# Substitutions in an antibody Fv against QueH

The starting design is a 236-residue antibody Fv that the prediction cannot place reliably on its target, the epoxyqueuosine reductase QueH from Dehalococcoides mccartyi. All structures and binding effects described here are computed, and none is an experimental finding.

Target sequence: MAPKLLLHGCCAHCTAYSFKYWQEQGFAVSVYWYNPNIHPFMEHQSRLEAMRKLSAEMGFELITEPSYHMAEYFKNVSANVDGRCRICFDMRLGQTAAYAAGHGYEYFSSSLFISPHQKHQDAVCSAEALAKETGVRFAYADLRKRYSDSRHITKPLDLYRQQYCGCVYSEYERFGKPNSPA

Starting design: VH: EVQLLESGGGLVQPGGSLRLSCAASGFTFSKYEMSWVRQAPGKGLEWVSDISSSGYTIYYADSVKGRFTISRDNSKNTLYLQMNSLRAEDTAVYYCARDRGWYSGYDFDYWGQGTTVTVSS VL: QAVLTQPASLSASPGASASLTCTLRSGINVGTYRIYWYQQKPGSPPQYLLRYKSDSDKQQGSGVPSRFSGSKDASANAGILLISGLQSEDEADYYCMIWYSDAYVFGGGTKLTVL

Numbering is sequential along each chain and follows no antibody scheme.

## Step 1: CDR-H1, H3 and L3

Against the target, the variant with heavy-chain K31A, W102L and Y103W and light-chain D102K is predicted to perform far better than the starting design. In CDR-H3, W103 rests against target W22, F27, Y107 and A139 and forms a backbone hydrogen bond to Y107. Heavy-chain L102 grazes target Y107, R137 and F138, while heavy-chain A31 and light-chain K102 make no lasting contact.

The broad indole plausibly suits this largely aromatic patch, but with four substitutions and no reliable earlier pose, none can take sole credit. This variant becomes the current lead.

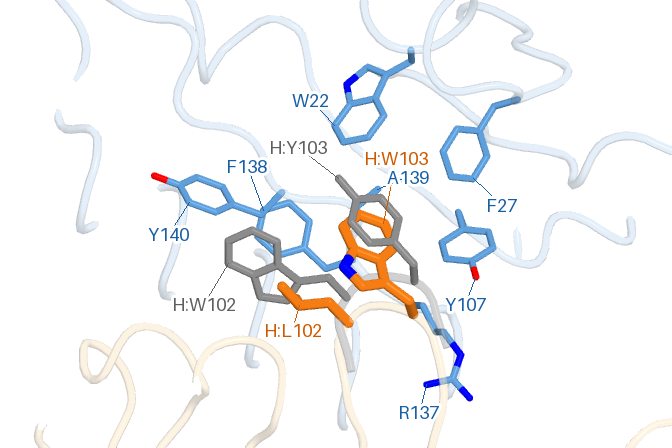
Heavy-chain Y103W and W102L near target W22, F27, Y107 and F138, with old side chains gray, new ones orange and target residues blue. These views use one predicted model apiece and draw its polar contacts as dashes; the text follows the consensus of the predictions, so the two can differ.

## Step 2: CDR-H1 and H2

Here's the takeaway for heavy-chain A31K and Y56W: predicted binding holds steady. Heavy-chain Y56 lies against Q121 and V124 on a target helix, and the larger tryptophan also reaches H120. Heavy-chain position 31 stays out of contact, while heavy-chain W103 loses its packing against target A139. The gain and loss may offset each other, and the current lead stays.

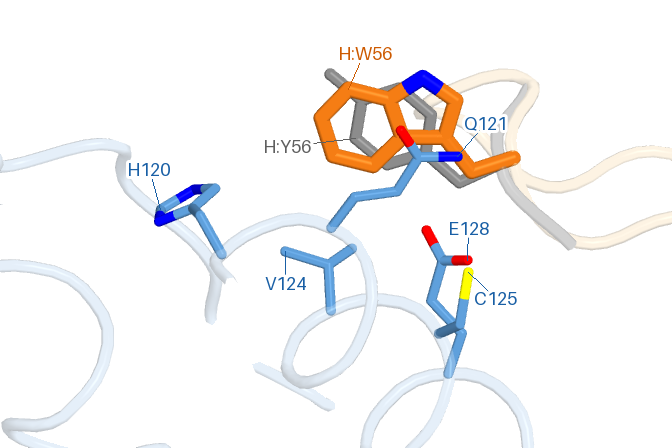
Heavy-chain Y56W beside target H120, Q121 and V124.

## Step 3: Two positions in CDR-H2

Incorporating heavy-chain S53Y and Y56W is expected to reduce affinity slightly. Heavy-chain S53 only brushes target E128, whereas tyrosine presses against it. Heavy-chain W56 covers just target Q121 and V124, as Y56 does. A bulky ring may be a poor neighbor for a carboxylate that needs water or hydrogen bonds. Neither substitution is kept.

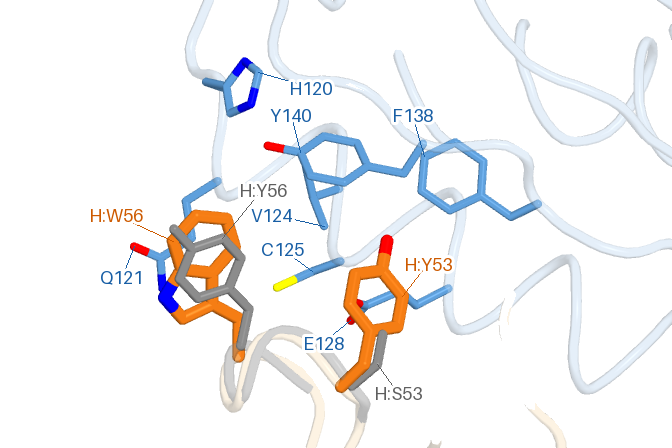
Heavy-chain Y56W and S53Y with target Q121, V124 and E128.

## Step 4: CDR-H2 and L2

Heavy-chain S53Y with light-chain K53R — predicted call: far worse. The tyrosine turns a glancing contact with target E128 into packing against E128, F138 and Y140. Light-chain R53 skims target A101, where lysine has no stable contact.

Both variants carrying heavy-chain Y53 fall behind, which suggests crowding, although the contacts do not explain why this loss is so much larger. The pair is dropped.

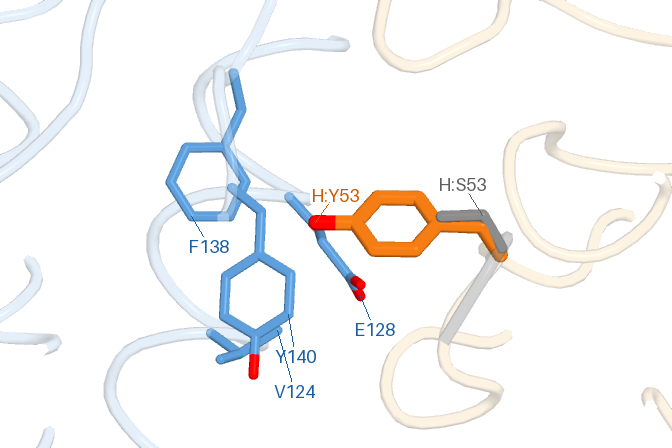
Heavy-chain S53Y near target E128, F138 and Y140.

## Step 5: CDR-H2 and L2

With heavy-chain Y56W and light-chain D57N, affinity is estimated to be higher than that of the current lead. The tryptophan again adds target H120 to Q121 and V124. Light-chain position 57 loses a negative charge and has no steady contact in either form.

Elsewhere, heavy-chain R100 gains packing against target G135 and a hydrogen bond to its backbone, and now sits near the like charge of target R137 instead of K132. Light-chain Y104 loses its packing against target K132. Since Y56W brings no gain in its earlier pairings, D57N may help indirectly. Both enter the current lead.

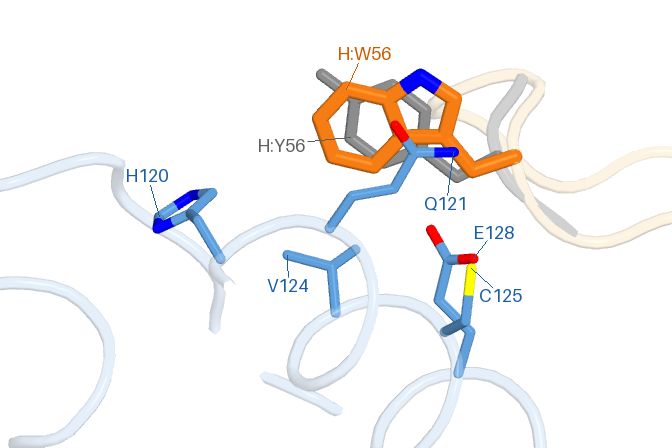
Heavy-chain Y56W alongside target H120, Q121, V124 and C125.

## Step 6: CDR-H1 and H3

The binder bearing heavy-chain A31K and Y106F is predicted to underperform the current lead. Position 31 remains out of contact, and position 106 grazes target R137 with or without its hydroxyl. Heavy-chain W103, however, loses its packing against target W22 and A139. Poorer seating of that ring may explain the decline, though either substitution could be responsible. Neither is retained.

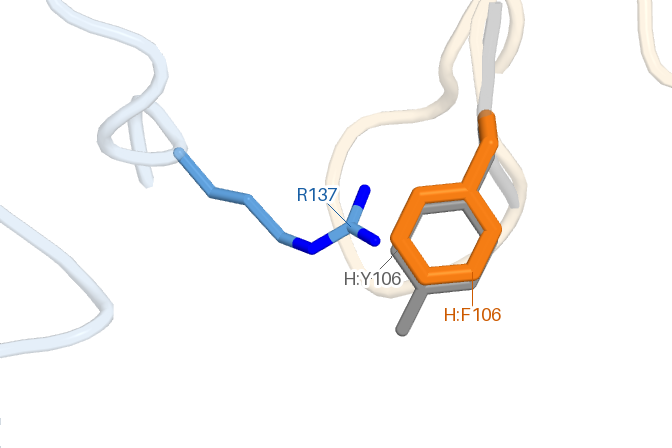
Heavy-chain Y106F beside target R137.

## Step 7: CDR-H1 and H3

Against the target, the heavy-chain A31H, S104K and Y106E variant is modelled as on par with the current lead. H31 makes no stable contact, and K104 keeps serine's backbone hydrogen bond to target R137. E106 replaces tyrosine's light touch on that arginine with a salt bridge.

Heavy-chain R100 gains packing against target R137 but loses a hydrogen bond to the backbone of target A131. That loss, or the cost of stripping water from the charges, may cancel the salt bridge's benefit. The current lead is unchanged.

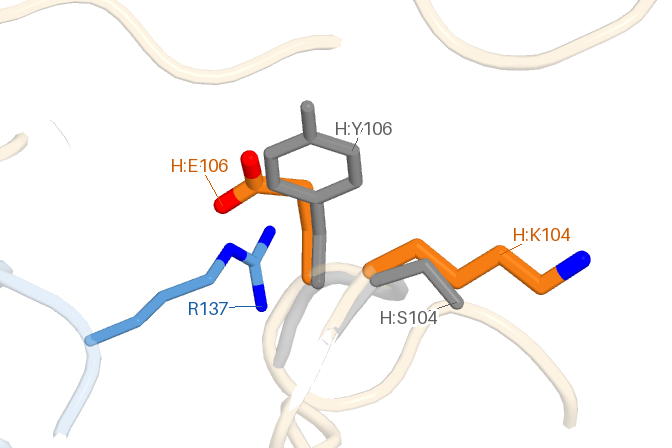
Heavy-chain S104K and Y106E with target R137.

## Step 8: CDR-H1, H3 and L2

Here's the takeaway for heavy-chain A31K and Y106D with light-chain N57D: predicted binding deteriorates. None of the new residues holds a contact, so heavy-chain position 106 no longer brushes target R137.

Heavy-chain R100 shifts its packing and hydrogen bond from target G135 to K132, bringing two positive charges together, and heavy-chain Y59 loses its packing against that lysine. This partly undoes the rearrangement of step 5 and may account for the decline. All three substitutions are discarded.

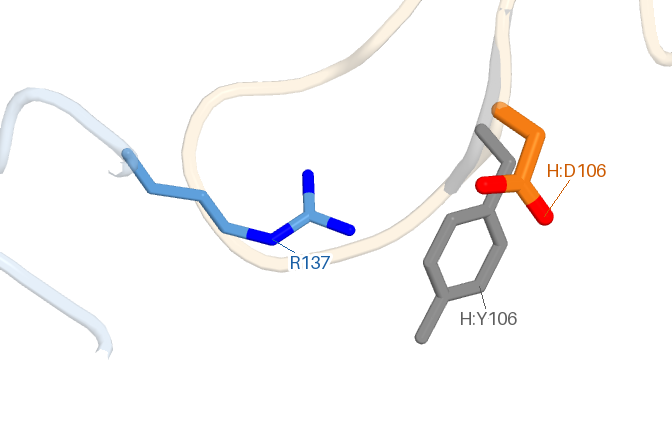
Heavy-chain Y106D and target R137.

## Step 9: CDR-H2 and L2

Incorporating heavy-chain S53N and light-chain N57D is expected to reduce affinity. Asparagine, like serine, only skims target E128, and light-chain position 57 still has no lasting contact.

Heavy-chain R100 again leaves target G135 for K132, which loses heavy-chain Y59 as a packing partner but gains light-chain Y104. The repeated shift suggests an indirect role for light-chain N57, although no variant changes it alone. The current lead stays.

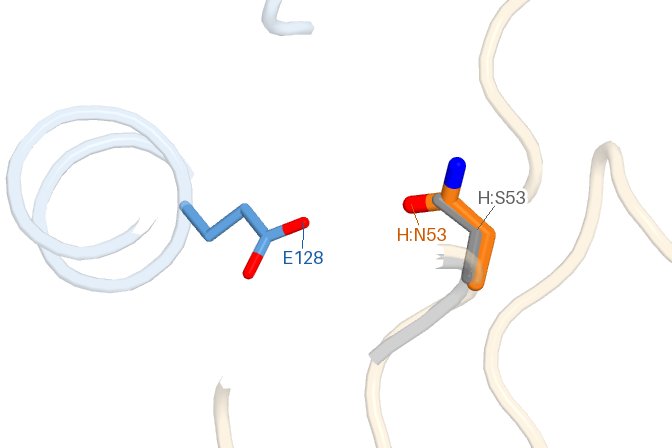
Heavy-chain S53N next to target E128.

## Step 10: CDR-H1, H3 and L1

Heavy-chain A31D, S104K and Y106E with light-chain T32K — predicted call: better. Heavy-chain K104 preserves the backbone hydrogen bond to target R137, and E106 merely grazes that arginine, as tyrosine does. Heavy-chain position 31 and light-chain position 32 have no stable contact before or after, and heavy-chain D99 loses a salt bridge with target K132.

These contacts do not explain the gain. The variant differs from that of step 7 only by heavy-chain D31 and light-chain K32, so longer-range electrostatics may contribute. All four substitutions enter the current lead.

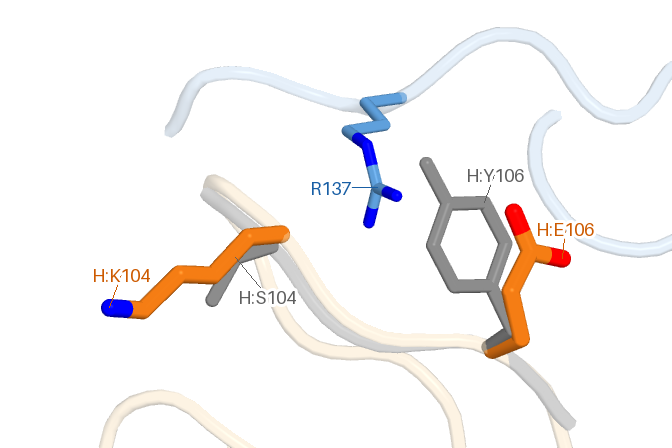
Heavy-chain S104K and Y106E near target R137.

## Step 11: Two positions in CDR-H3

With heavy-chain L102Y and K104S, affinity is estimated to be far lower than that of the current lead. Leucine lightly touches target Y107, R137, F138 and Y140, whereas tyrosine settles against F138 and Y140. Serine retains the backbone hydrogen bond to target R137.

Heavy-chain S54 gains a backbone hydrogen bond to target E128, and heavy-chain W56 reaches target C125. However, heavy-chain T57 stops packing against target E128, and heavy-chain R100 leaves target G135 and approaches the positive charge of K132. As in steps 8 and 9, that move may be costly. The pair is dropped.

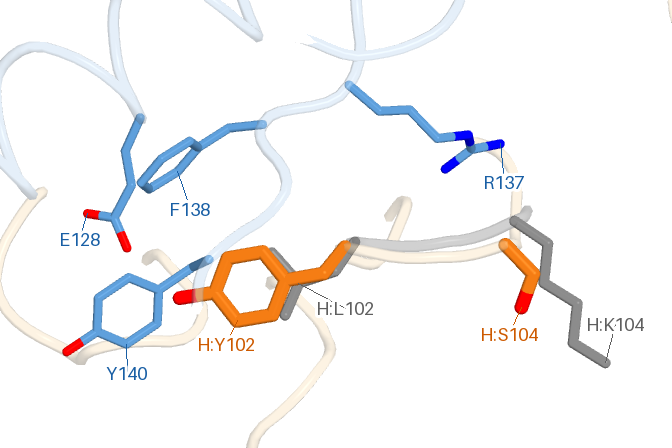
Heavy-chain L102Y and K104S with target E128, R137, F138 and Y140.

## Step 12: One position in CDR-H3

The binder bearing heavy-chain L102Y alone is predicted to perform like the current lead. Tyrosine replaces leucine's light contacts with packing against target F138 and Y140 and a hydrogen bond to E128. New hydrogen bonds also join heavy-chain S54 to target E128 and light-chain W99 to target E133. In exchange, heavy-chain D50 loses its salt bridge with target K132, and heavy-chain T57 its packing against target E128.

The substitution is not kept, but it implicates K104S in the large loss of step 11, at least alongside Y102. Both residues at position 104 make the backbone bond, so lysine may act through charge or loop shape.

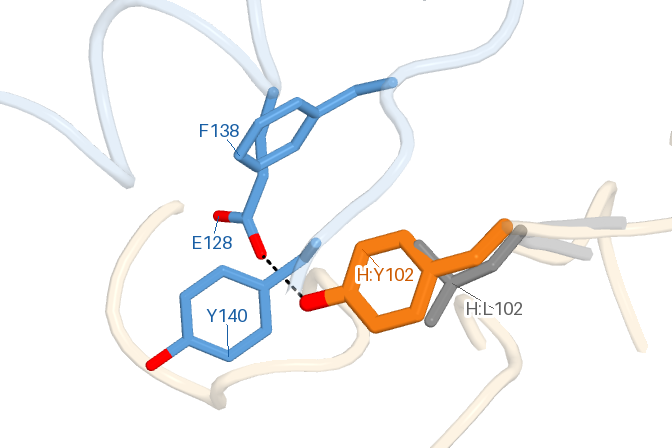
Heavy-chain L102Y beside target E128, F138 and Y140.

## Step 13: One position in CDR-H2

Against the target, the heavy-chain S54T variant is computed to perform on par with the current lead. Threonine keeps a hydroxyl and the hydrogen bond to target E128, and adds packing against target Y140, plausibly through its methyl group.

Heavy-chain R100 gains a hydrogen bond to the backbone of target V136, and light-chain W99 engages target E133, while heavy-chain S52 loses packing against target E128. The extra contacts bring no clear benefit, and serine stays.

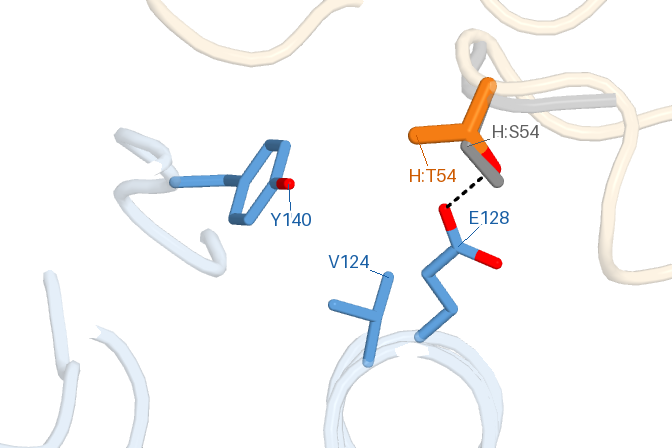
Heavy-chain S54T with target V124, E128 and Y140.

## Step 14: One position in CDR-H1

Here's the takeaway for heavy-chain S30K: predicted binding holds steady. Neither residue makes a lasting target contact, so the added charge probably faces solvent. The substitution is not carried forward.

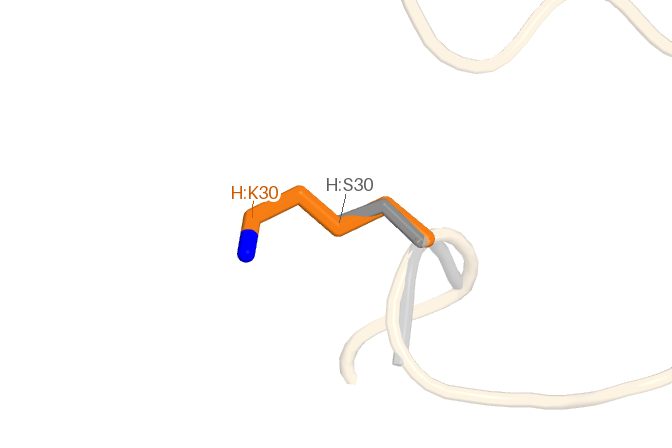
Heavy-chain S30K, with no target residue close enough to be drawn.

## The final design and what the target favors

The best design overall comes from step 10, with a confidently modelled interface and far better predicted binding than the start. It carries heavy-chain K31D, Y56W, W102L, Y103W, S104K and Y106E, plus light-chain T32K, D57N and D102K.

Final design: VH: EVQLLESGGGLVQPGGSLRLSCAASGFTFSDYEMSWVRQAPGKGLEWVSDISSSGWTIYYADSVKGRFTISRDNSKNTLYLQMNSLRAEDTAVYYCARDRGLWKGEDFDYWGQGTTVTVSS VL: QAVLTQPASLSASPGASASLTCTLRSGINVGKYRIYWYQQKPGSPPQYLLRYKSDSNKQQGSGVPSRFSGSKDASANAGILLISGLQSEDEADYYCMIWYSKAYVFGGGTKLTVL

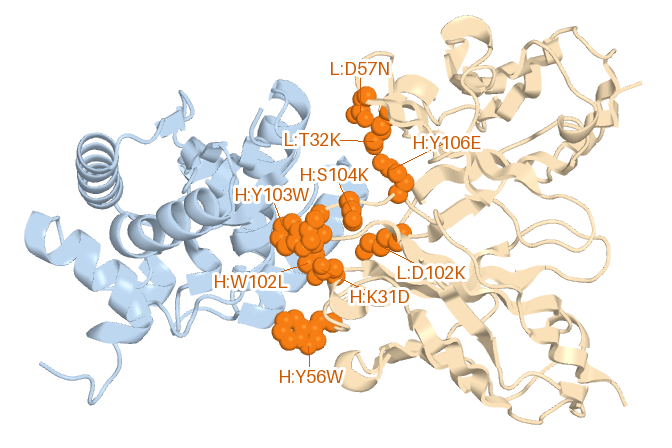
The final complex, with the target pale blue, the binder pale orange and side chains that differ from the start as orange spheres.

The predictions favor large aromatics at two sites: heavy-chain W103 against target W22, Y107 and A139, and heavy-chain W56 against target H120, Q121 and V124. Target E128 takes hydrogen bonds from small hydroxyl-bearing residues, heavy-chain S52, S54 and T57, with threonine tolerated at 54. Target K132 pairs with acidic heavy-chain E33 and D50 and is flanked by the rings of heavy-chain Y59 and light-chain W99 and Y104.

Backbone hydrogen bonds carry much of the rest. Heavy-chain R100 reaches the backbone of target A131 and G135, and light-chain R34 that of target K132 and T134, while heavy-chain G101, K104 and G105 form backbone bonds to target R137. The predictions also favor keeping lysine at heavy-chain 104 and, less certainly, asparagine at light-chain 57.

They disfavor variants that put a bulky ring at heavy-chain 53, loosen heavy-chain W103 from target W22, or draw heavy-chain R100 from target G135 toward K132. An added contact or salt bridge does not by itself ensure better predicted binding.